Editing a minibinder against a Corynebacterium regulator

A surface that mixes oily and charged side chains poses a double problem: a binder must cover the first kind without stranding the second away from water. The target here, a putative bacterial sensory transduction regulator from Corynebacterium, offered such a surface. All structures and binding effects described below were inferred by computation, not observed.

Target sequence: MSLPPVTNDRIEMALDSMGLHYERQSETVTQFSFDNATIVCATYPENALLHFFGMWHAVIGDDVLPDVTEFVASLNWNHFVPKHGVAISDDHRATVTADYYVFTNTGLSDDQLGMVVESSIRNIMLSFKDCEDRFPQLVHWTLVEEGA

Starting binder, 94 residues: DIFGEFTRKDIERQLRLFELYFENQIEFAKNHLGGGAPEVVEKLEKIMDDAYDEILEELKKTEDPEELYRKVNSILGKAENKIHDIIREAFFGQ

Modelled complex:
């Protein structure tokens, strides 16, 4: 092992450098939110894995679900990062998810970790922007501030 | 947008992210495929070389950083799919 292990402390230092506010949920789970999405950064030390999980804040009704499902499939076909899905929660609400996994068995330098954190978040947020451009009717988080 | 406008630095970061992924795939092949690993590594390196050739051609043709980024992401996505297919075939057999 030639590089430092990846930890949530180090991920949080990278988030601080980006000016992002986060909440530590556990020793291995860090969460932060934007108006349109929540992102979770989780480490799995026993598997040497770093996981970025994005959950879009839009709620997808049954009437548009087939169209959204087709659109996220097209995103997956055209993208290296992230991989997209549709998740249905216990309250029967569906939304778009985005996942990216990084193997960390050899560790990462601070420069590598910073690049991974920033790139993963930027790719996830770009994907959600693409969803918002395609389905503007699902965007509800800016309605309070829009004058009409 | 909290990240600002696209620059060539975004493309550089995307390439570095893919190289990290690629190095992990090479390591996986060397550690798990035994005597078949050199042939698989050669195929993976060819895929990487071809993807970089395509990206270099795109750099000559596309001036807008966001358009370039999206094209690069597509090239890398296709390369990832080819790499995954090669690893899956080698690991599970035919």

The binder met the target through its opening loop and its first and third helices. Each round edited the working design, the best binder up to that point.

Round 1. Arg13 to Asn changed a first-helix residue that lay against target Met115 and formed a salt bridge with target Glu118, close to the target's positive Arg122. Predicted affinity was higher, and the edit was kept. Asn13 retained the Met115 contact, while binder Asn73 and Asn81 gained hydrogen bonds. Relief of charge repulsion may have outweighed the lost bridge.

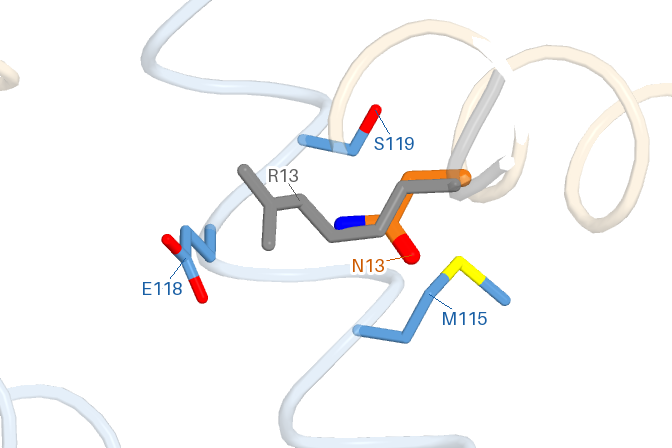
Arg13 to Asn near target Met115, Glu118 and Ser119, with the old side chain gray, the new one orange and target residues blue. Throughout, dashed lines are the polar contacts of just the one model drawn; a bond that most other predictions lack is treated as absent in the text.

Round 2. Phe18 to Asp replaced a first-helix ring that rested on target Phe80. Predicted affinity was far lower. No reliable binding arrangement emerged, probably because a small, charged group is a poor cover for an aromatic surface.

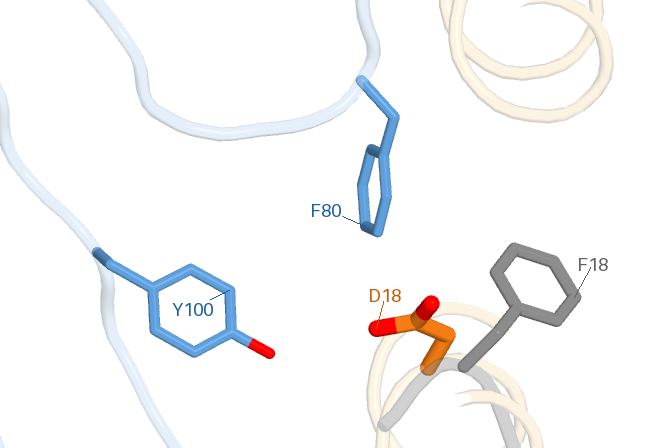
Phe18 to Asp, with target Phe80 and Tyr100.

Round 3. Asp10 to Trp was paired with Asn73 to Met. The first-helix aspartate had a salt bridge with target Arg122; the third-helix asparagine hydrogen-bonded to target His79 and the backbone of target Phe80 and Val81. The pair gave much lower predicted affinity. The binder could not be placed with confidence, and either loss of polar bonding might have been responsible.

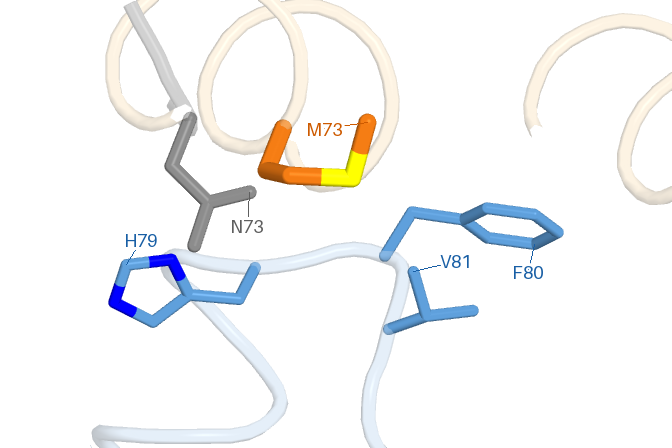
Asn73 to Met, with target His79, Phe80 and Val81.

Round 4. Asn13 to Ser and Lys78 to Thr shortened side chains touching target Met115 and Asn78, respectively. Predicted affinity was lower. Ser13 still met Met115, but Thr78 hardly reached Asn78. Reduced packing was a plausible cause, though the two edits could not be separated.

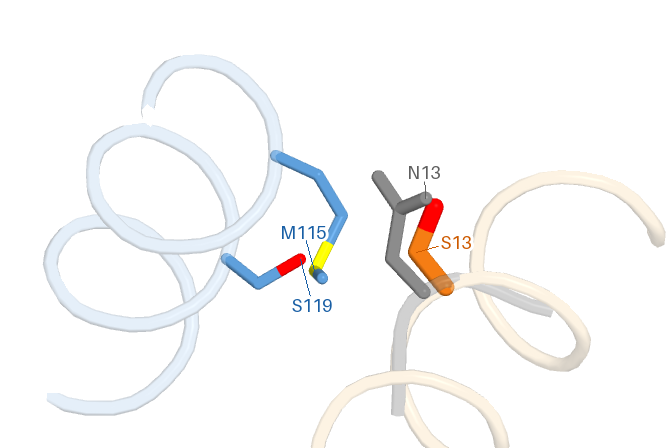
Asn13 to Ser, with target Met115 and Ser119.

Round 5. Lys9 to Arg altered a first-helix residue that only grazed target Glu118. Predicted affinity was essentially unchanged, and lysine stayed. Arg9 did form a salt bridge with Glu118, but such pairs often gain little over contact with water.

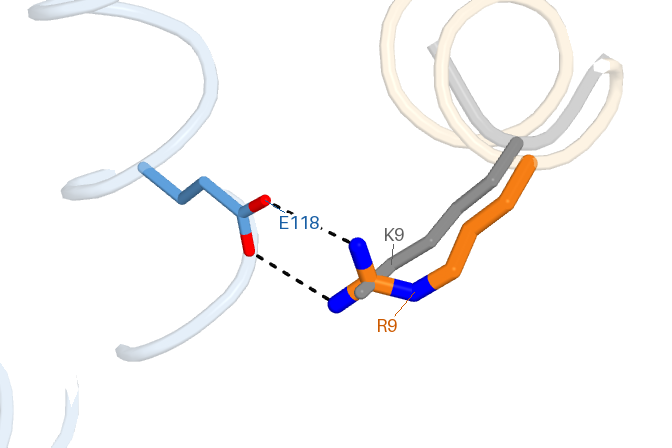
Lys9 to Arg, with target Glu118.

Round 6. Leu20 to Pro changed the first-helix residue lying against target Leu108. The result was a far lower predicted affinity. No dependable complex was found. Proline lacks the backbone hydrogen that a helix needs, so it probably distorted this one as well as removing an oily contact.

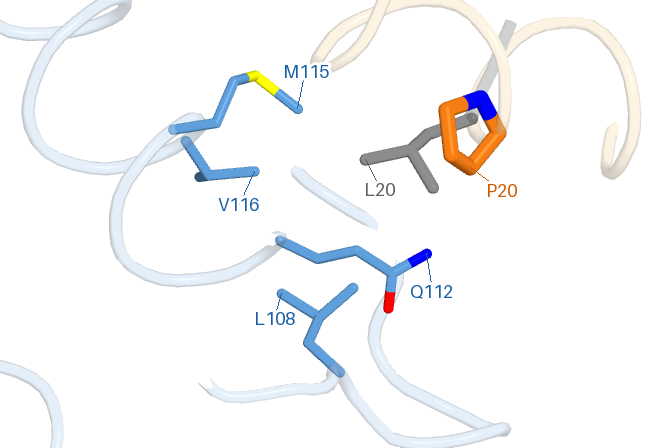
Leu20 to Pro, laid onto the earlier design's pose, with target Leu108, Gln112, Met115 and Val116.

Round 7. Ser74 to Ala removed a third-helix hydroxyl from a residue that scarcely touched target Asn78. Predicted affinity was higher, and Ala74 joined the working design. The contact remained marginal and did not explain the gain, although alanine's preference for helices may have helped.

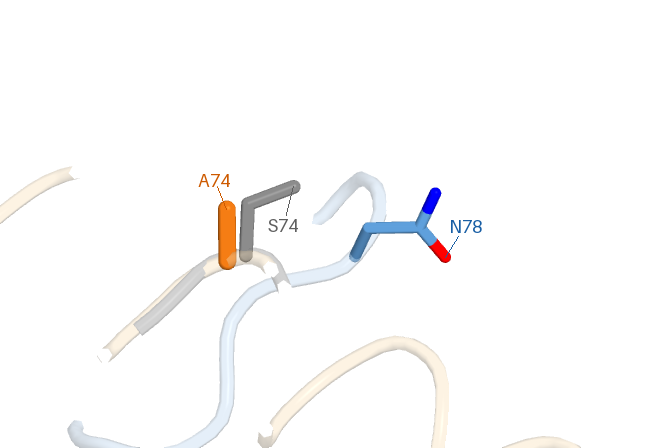
Ser74 to Ala, with target Asn78.

Round 8. Asp10 to Gln came with Ala74 to His. The aspartate bridged to target Arg122 while sitting near the like-charged target Glu118; the alanine brushed target Asn78. Together they left predicted affinity lower. His74 hydrogen-bonded to the Asn78 backbone, but Gln10 merely lay against Arg122, and binder Gly4 and Phe6 lost their contacts with that arginine. The losses around Arg122 may have dominated.

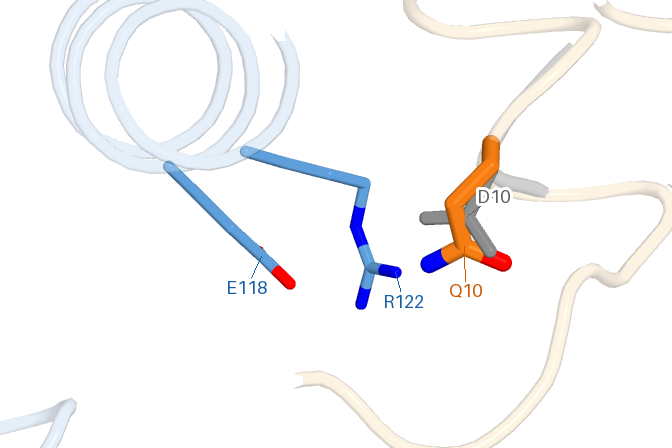
Asp10 to Gln, with target Glu118 and Arg122.

Round 9. Leu17 to Glu changed a first-helix residue nestled among target Phe80, Tyr100, Met115 and Val116. Predicted affinity was lower. The binder shifted, and Glu17 touched only target Val102, suggesting that the oily pocket would not accommodate a charge.

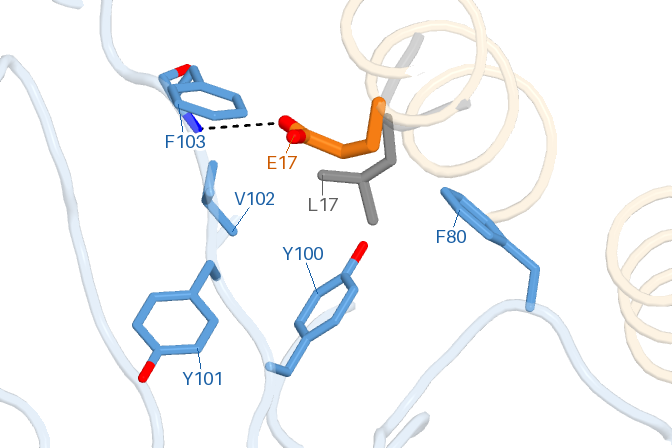
Leu17 to Glu, with the old binder laid onto the new pose, beside target Phe80, Tyr100, Tyr101, Val102 and Phe103.

Round 10. Arg16 to Ala was combined with Phe18 to Tyr. The first-helix arginine had bridged to target Asp111 and lain along target Met115, while the phenylalanine met target Phe80. Predicted affinity was much lower. Both packing contacts survived, but the salt bridge vanished and the opening loop rearranged. Either the missing charge or the added hydroxyl could have been costly.

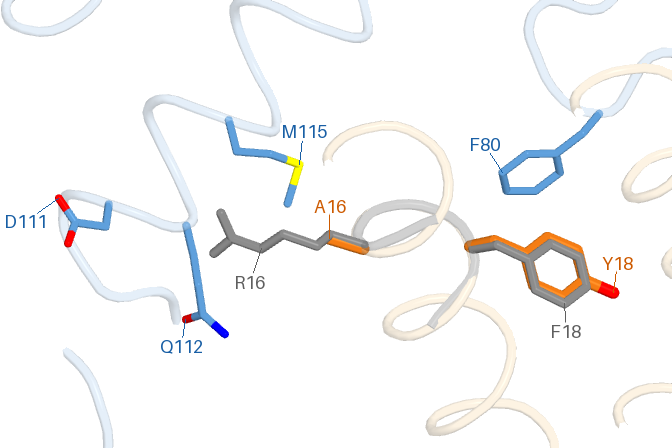
Arg16 to Ala and Phe18 to Tyr, with target Phe80, Asp111, Gln112 and Met115.

Round 11. Glu5 to Asp shortened a loop residue in faint contact with target Arg122. Predicted affinity held about level, so the edit was not adopted. Asp5 carried the same charge and was equally peripheral.

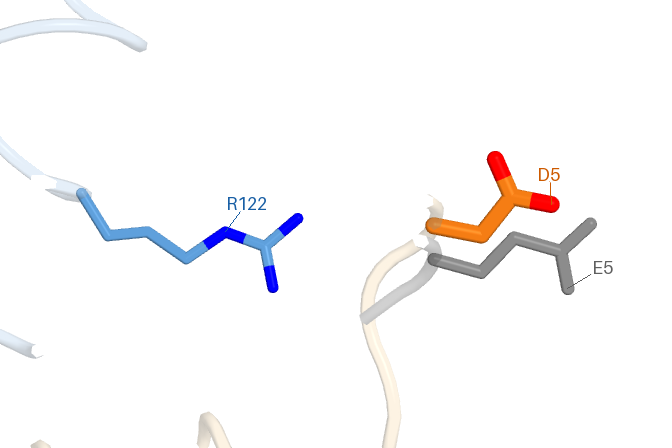
Glu5 to Asp, with target Arg122.

Round 12. Asn13 to Trp and Leu76 to Met changed residues resting on target Met115 and Phe80, respectively. This variant had lower predicted affinity. Met76 kept its partner, whereas Trp13 reached target Val102 and Val116 and hydrogen-bonded to target Tyr100. Binder Gly4 and Asp10 lost contacts with target Arg122, so the bulky ring may have displaced the binder.

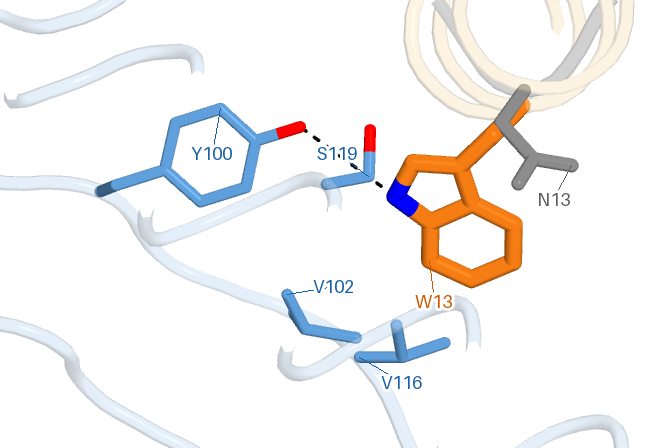
Asn13 to Trp, with the old binder laid onto the new pose, beside target Tyr100, Val102, Val116 and Ser119.

Round 13. Ile2 to Leu, at a loop position touching target Leu20 and Phe34, accompanied Asn73 to Tyr, at the residue bonded to the target's His79 to Val81 loop. Predicted affinity was far lower. Leu2 kept both partners. Tyr73 packed widely but retained only the hydrogen bond to the Val81 backbone, making it the likelier, though unproven, cause.

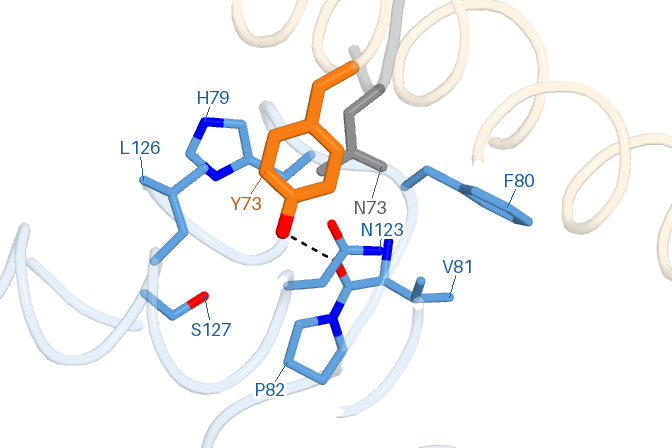
Asn73 to Tyr, with target His79, Phe80, Val81, Pro82, Asn123, Leu126 and Ser127.

Round 14. Glu80 to Arg reversed a third-helix charge that had paired with target Lys83. Lower predicted affinity followed. Arg80 hydrogen-bonded to the backbone of target Asn76, His79 and Phe80, but this apparently did not repay the lost salt bridge and weakened contacts elsewhere.

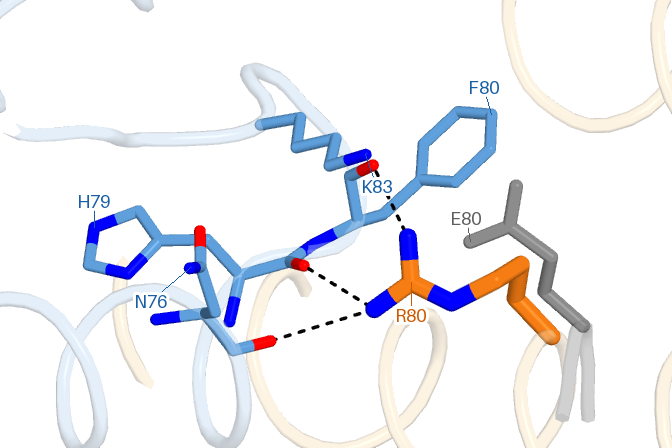
Glu80 to Arg, with target Asn76, His79, Phe80 and Lys83.

Round 15. Glu5 to Asp, beside target Arg122, returned with Leu17 to His, in the pocket lined by target Phe80, Tyr100, Met115 and Val116. Predicted affinity was lower. His17 kept those neighbours and added hydrogen bonds to target Tyr100 and Ser119, while binder Asn73 lost some backbone bonding. Since Asp5 alone had been neutral, burying the polar histidine was the probable cost.

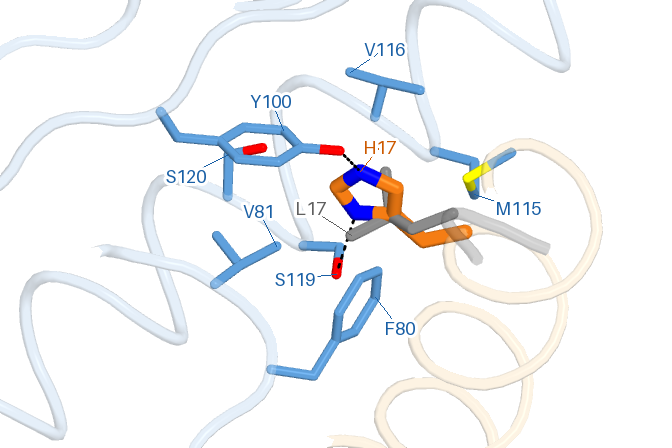
Leu17 to His, with target Phe80, Val81, Tyr100, Met115, Val116, Ser119 and Ser120.

Round 16. Phe6 to Pro replaced a loop ring lying on target Arg122 and Leu126, and Asn73 to Gln lengthened the amide bonded to the target's His79 to Val81 loop. Predicted affinity was higher, and both edits were carried forward. Gln73 still bonded to all three loop residues and also reached target Asn123. Pro6 kept the Leu126 contact, and the backbone of binder Asp1 and Ile2 now bonded to Arg122. A longer amide, a stiffer loop or both may have helped.

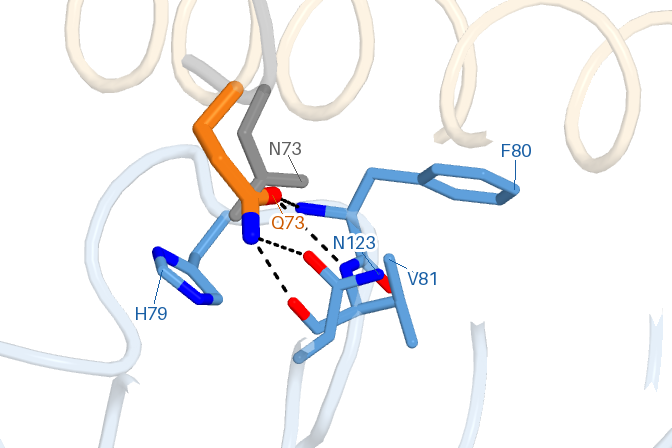
Asn73 to Gln, with target His79, Phe80, Val81 and Asn123.

Round 17. Pro38 to Ala changed a second-helix residue with no persistent target contact. Predicted affinity barely moved, and proline was retained. Ala38 likewise stayed clear of the interface.

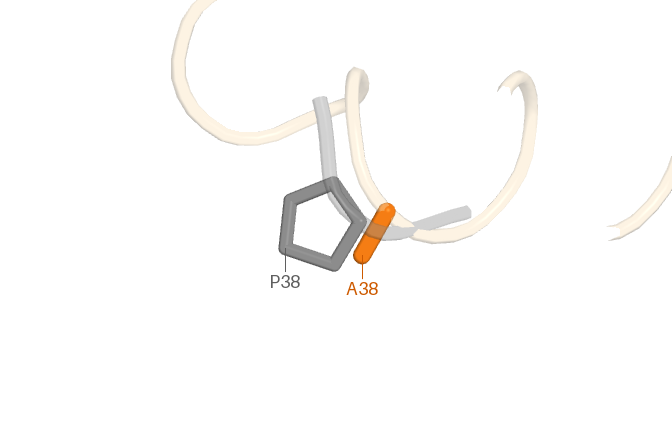
Pro38 to Ala, with no target residue near enough to be drawn.

Round 18. Asp10 to Lys and Phe18 to Leu replaced the salt-bridge partner of target Arg122 and a ring on target Phe80. Predicted affinity was far lower. Leu18 still touched Phe80, but Lys10 made little contact with Arg122, and binder Asp1 and Ile2 lost their bonds to it. Charge repulsion probably contributed, though the loss of the ring may also have mattered.

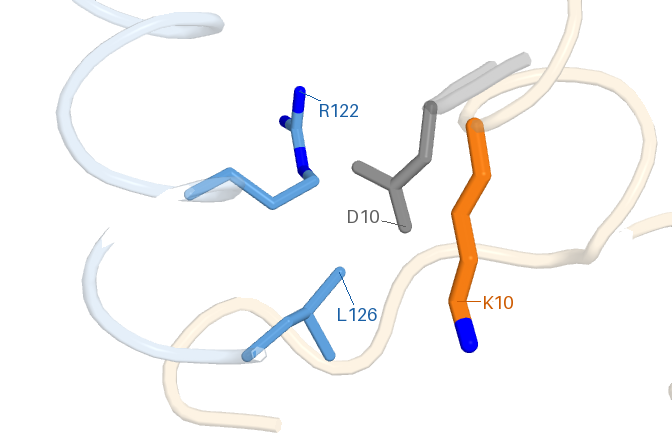
Asp10 to Lys, with target Arg122 and Leu126.

The best design overall came from round 16 and carried Phe6 to Pro, Arg13 to Asn, Asn73 to Gln and Ser74 to Ala. Its interface was modelled with confidence, and its predicted affinity was far higher than the starting binder's.

Final binder: DIFGEPTRKDIENQLRLFELYFENQIEFAKNHLGGGAPEVVEKLEKIMDDAYDEILEELKKTEDPEELYRKVQAILGKAENKIHDIIREAFFGQ

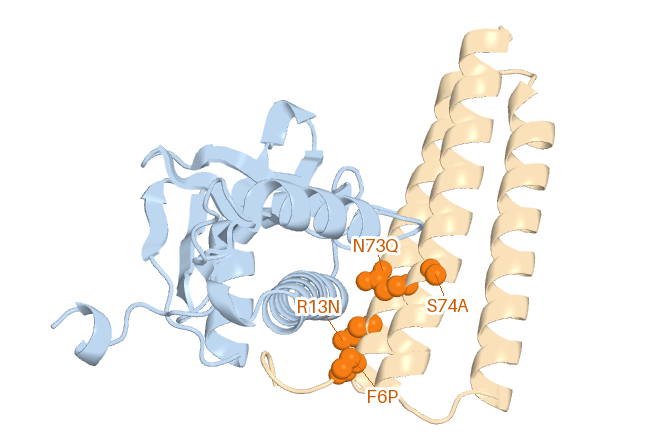
The whole final complex, with the target pale blue, the binder pale orange and side chains that differ from the start as orange spheres.

The predictions favored a hydrophobic centre on the binder: Leu17 in the target's Phe80, Tyr100, Met115 and Val116 pocket, Phe18 against target Phe80, and Leu20 against target Leu108. Around it they favored complementary charges, with binder Asp10, Arg16 and Glu80 facing target Arg122, Asp111 and Lys83, although positions 10 and 16 were changed only alongside other edits. They also favored asparagine at binder position 13, alanine at 74, and an amide at 73 to bond with the target's His79 to Val81 loop, best of all glutamine together with Pro6.

The predictions disfavored polar or charged groups in the oily centre, proline at binder position 20, reversed charges at the salt bridges, and variants with bulky rings at 13 or 73. Extra hydrogen bonds brought no predicted benefit when they came at the expense of these features.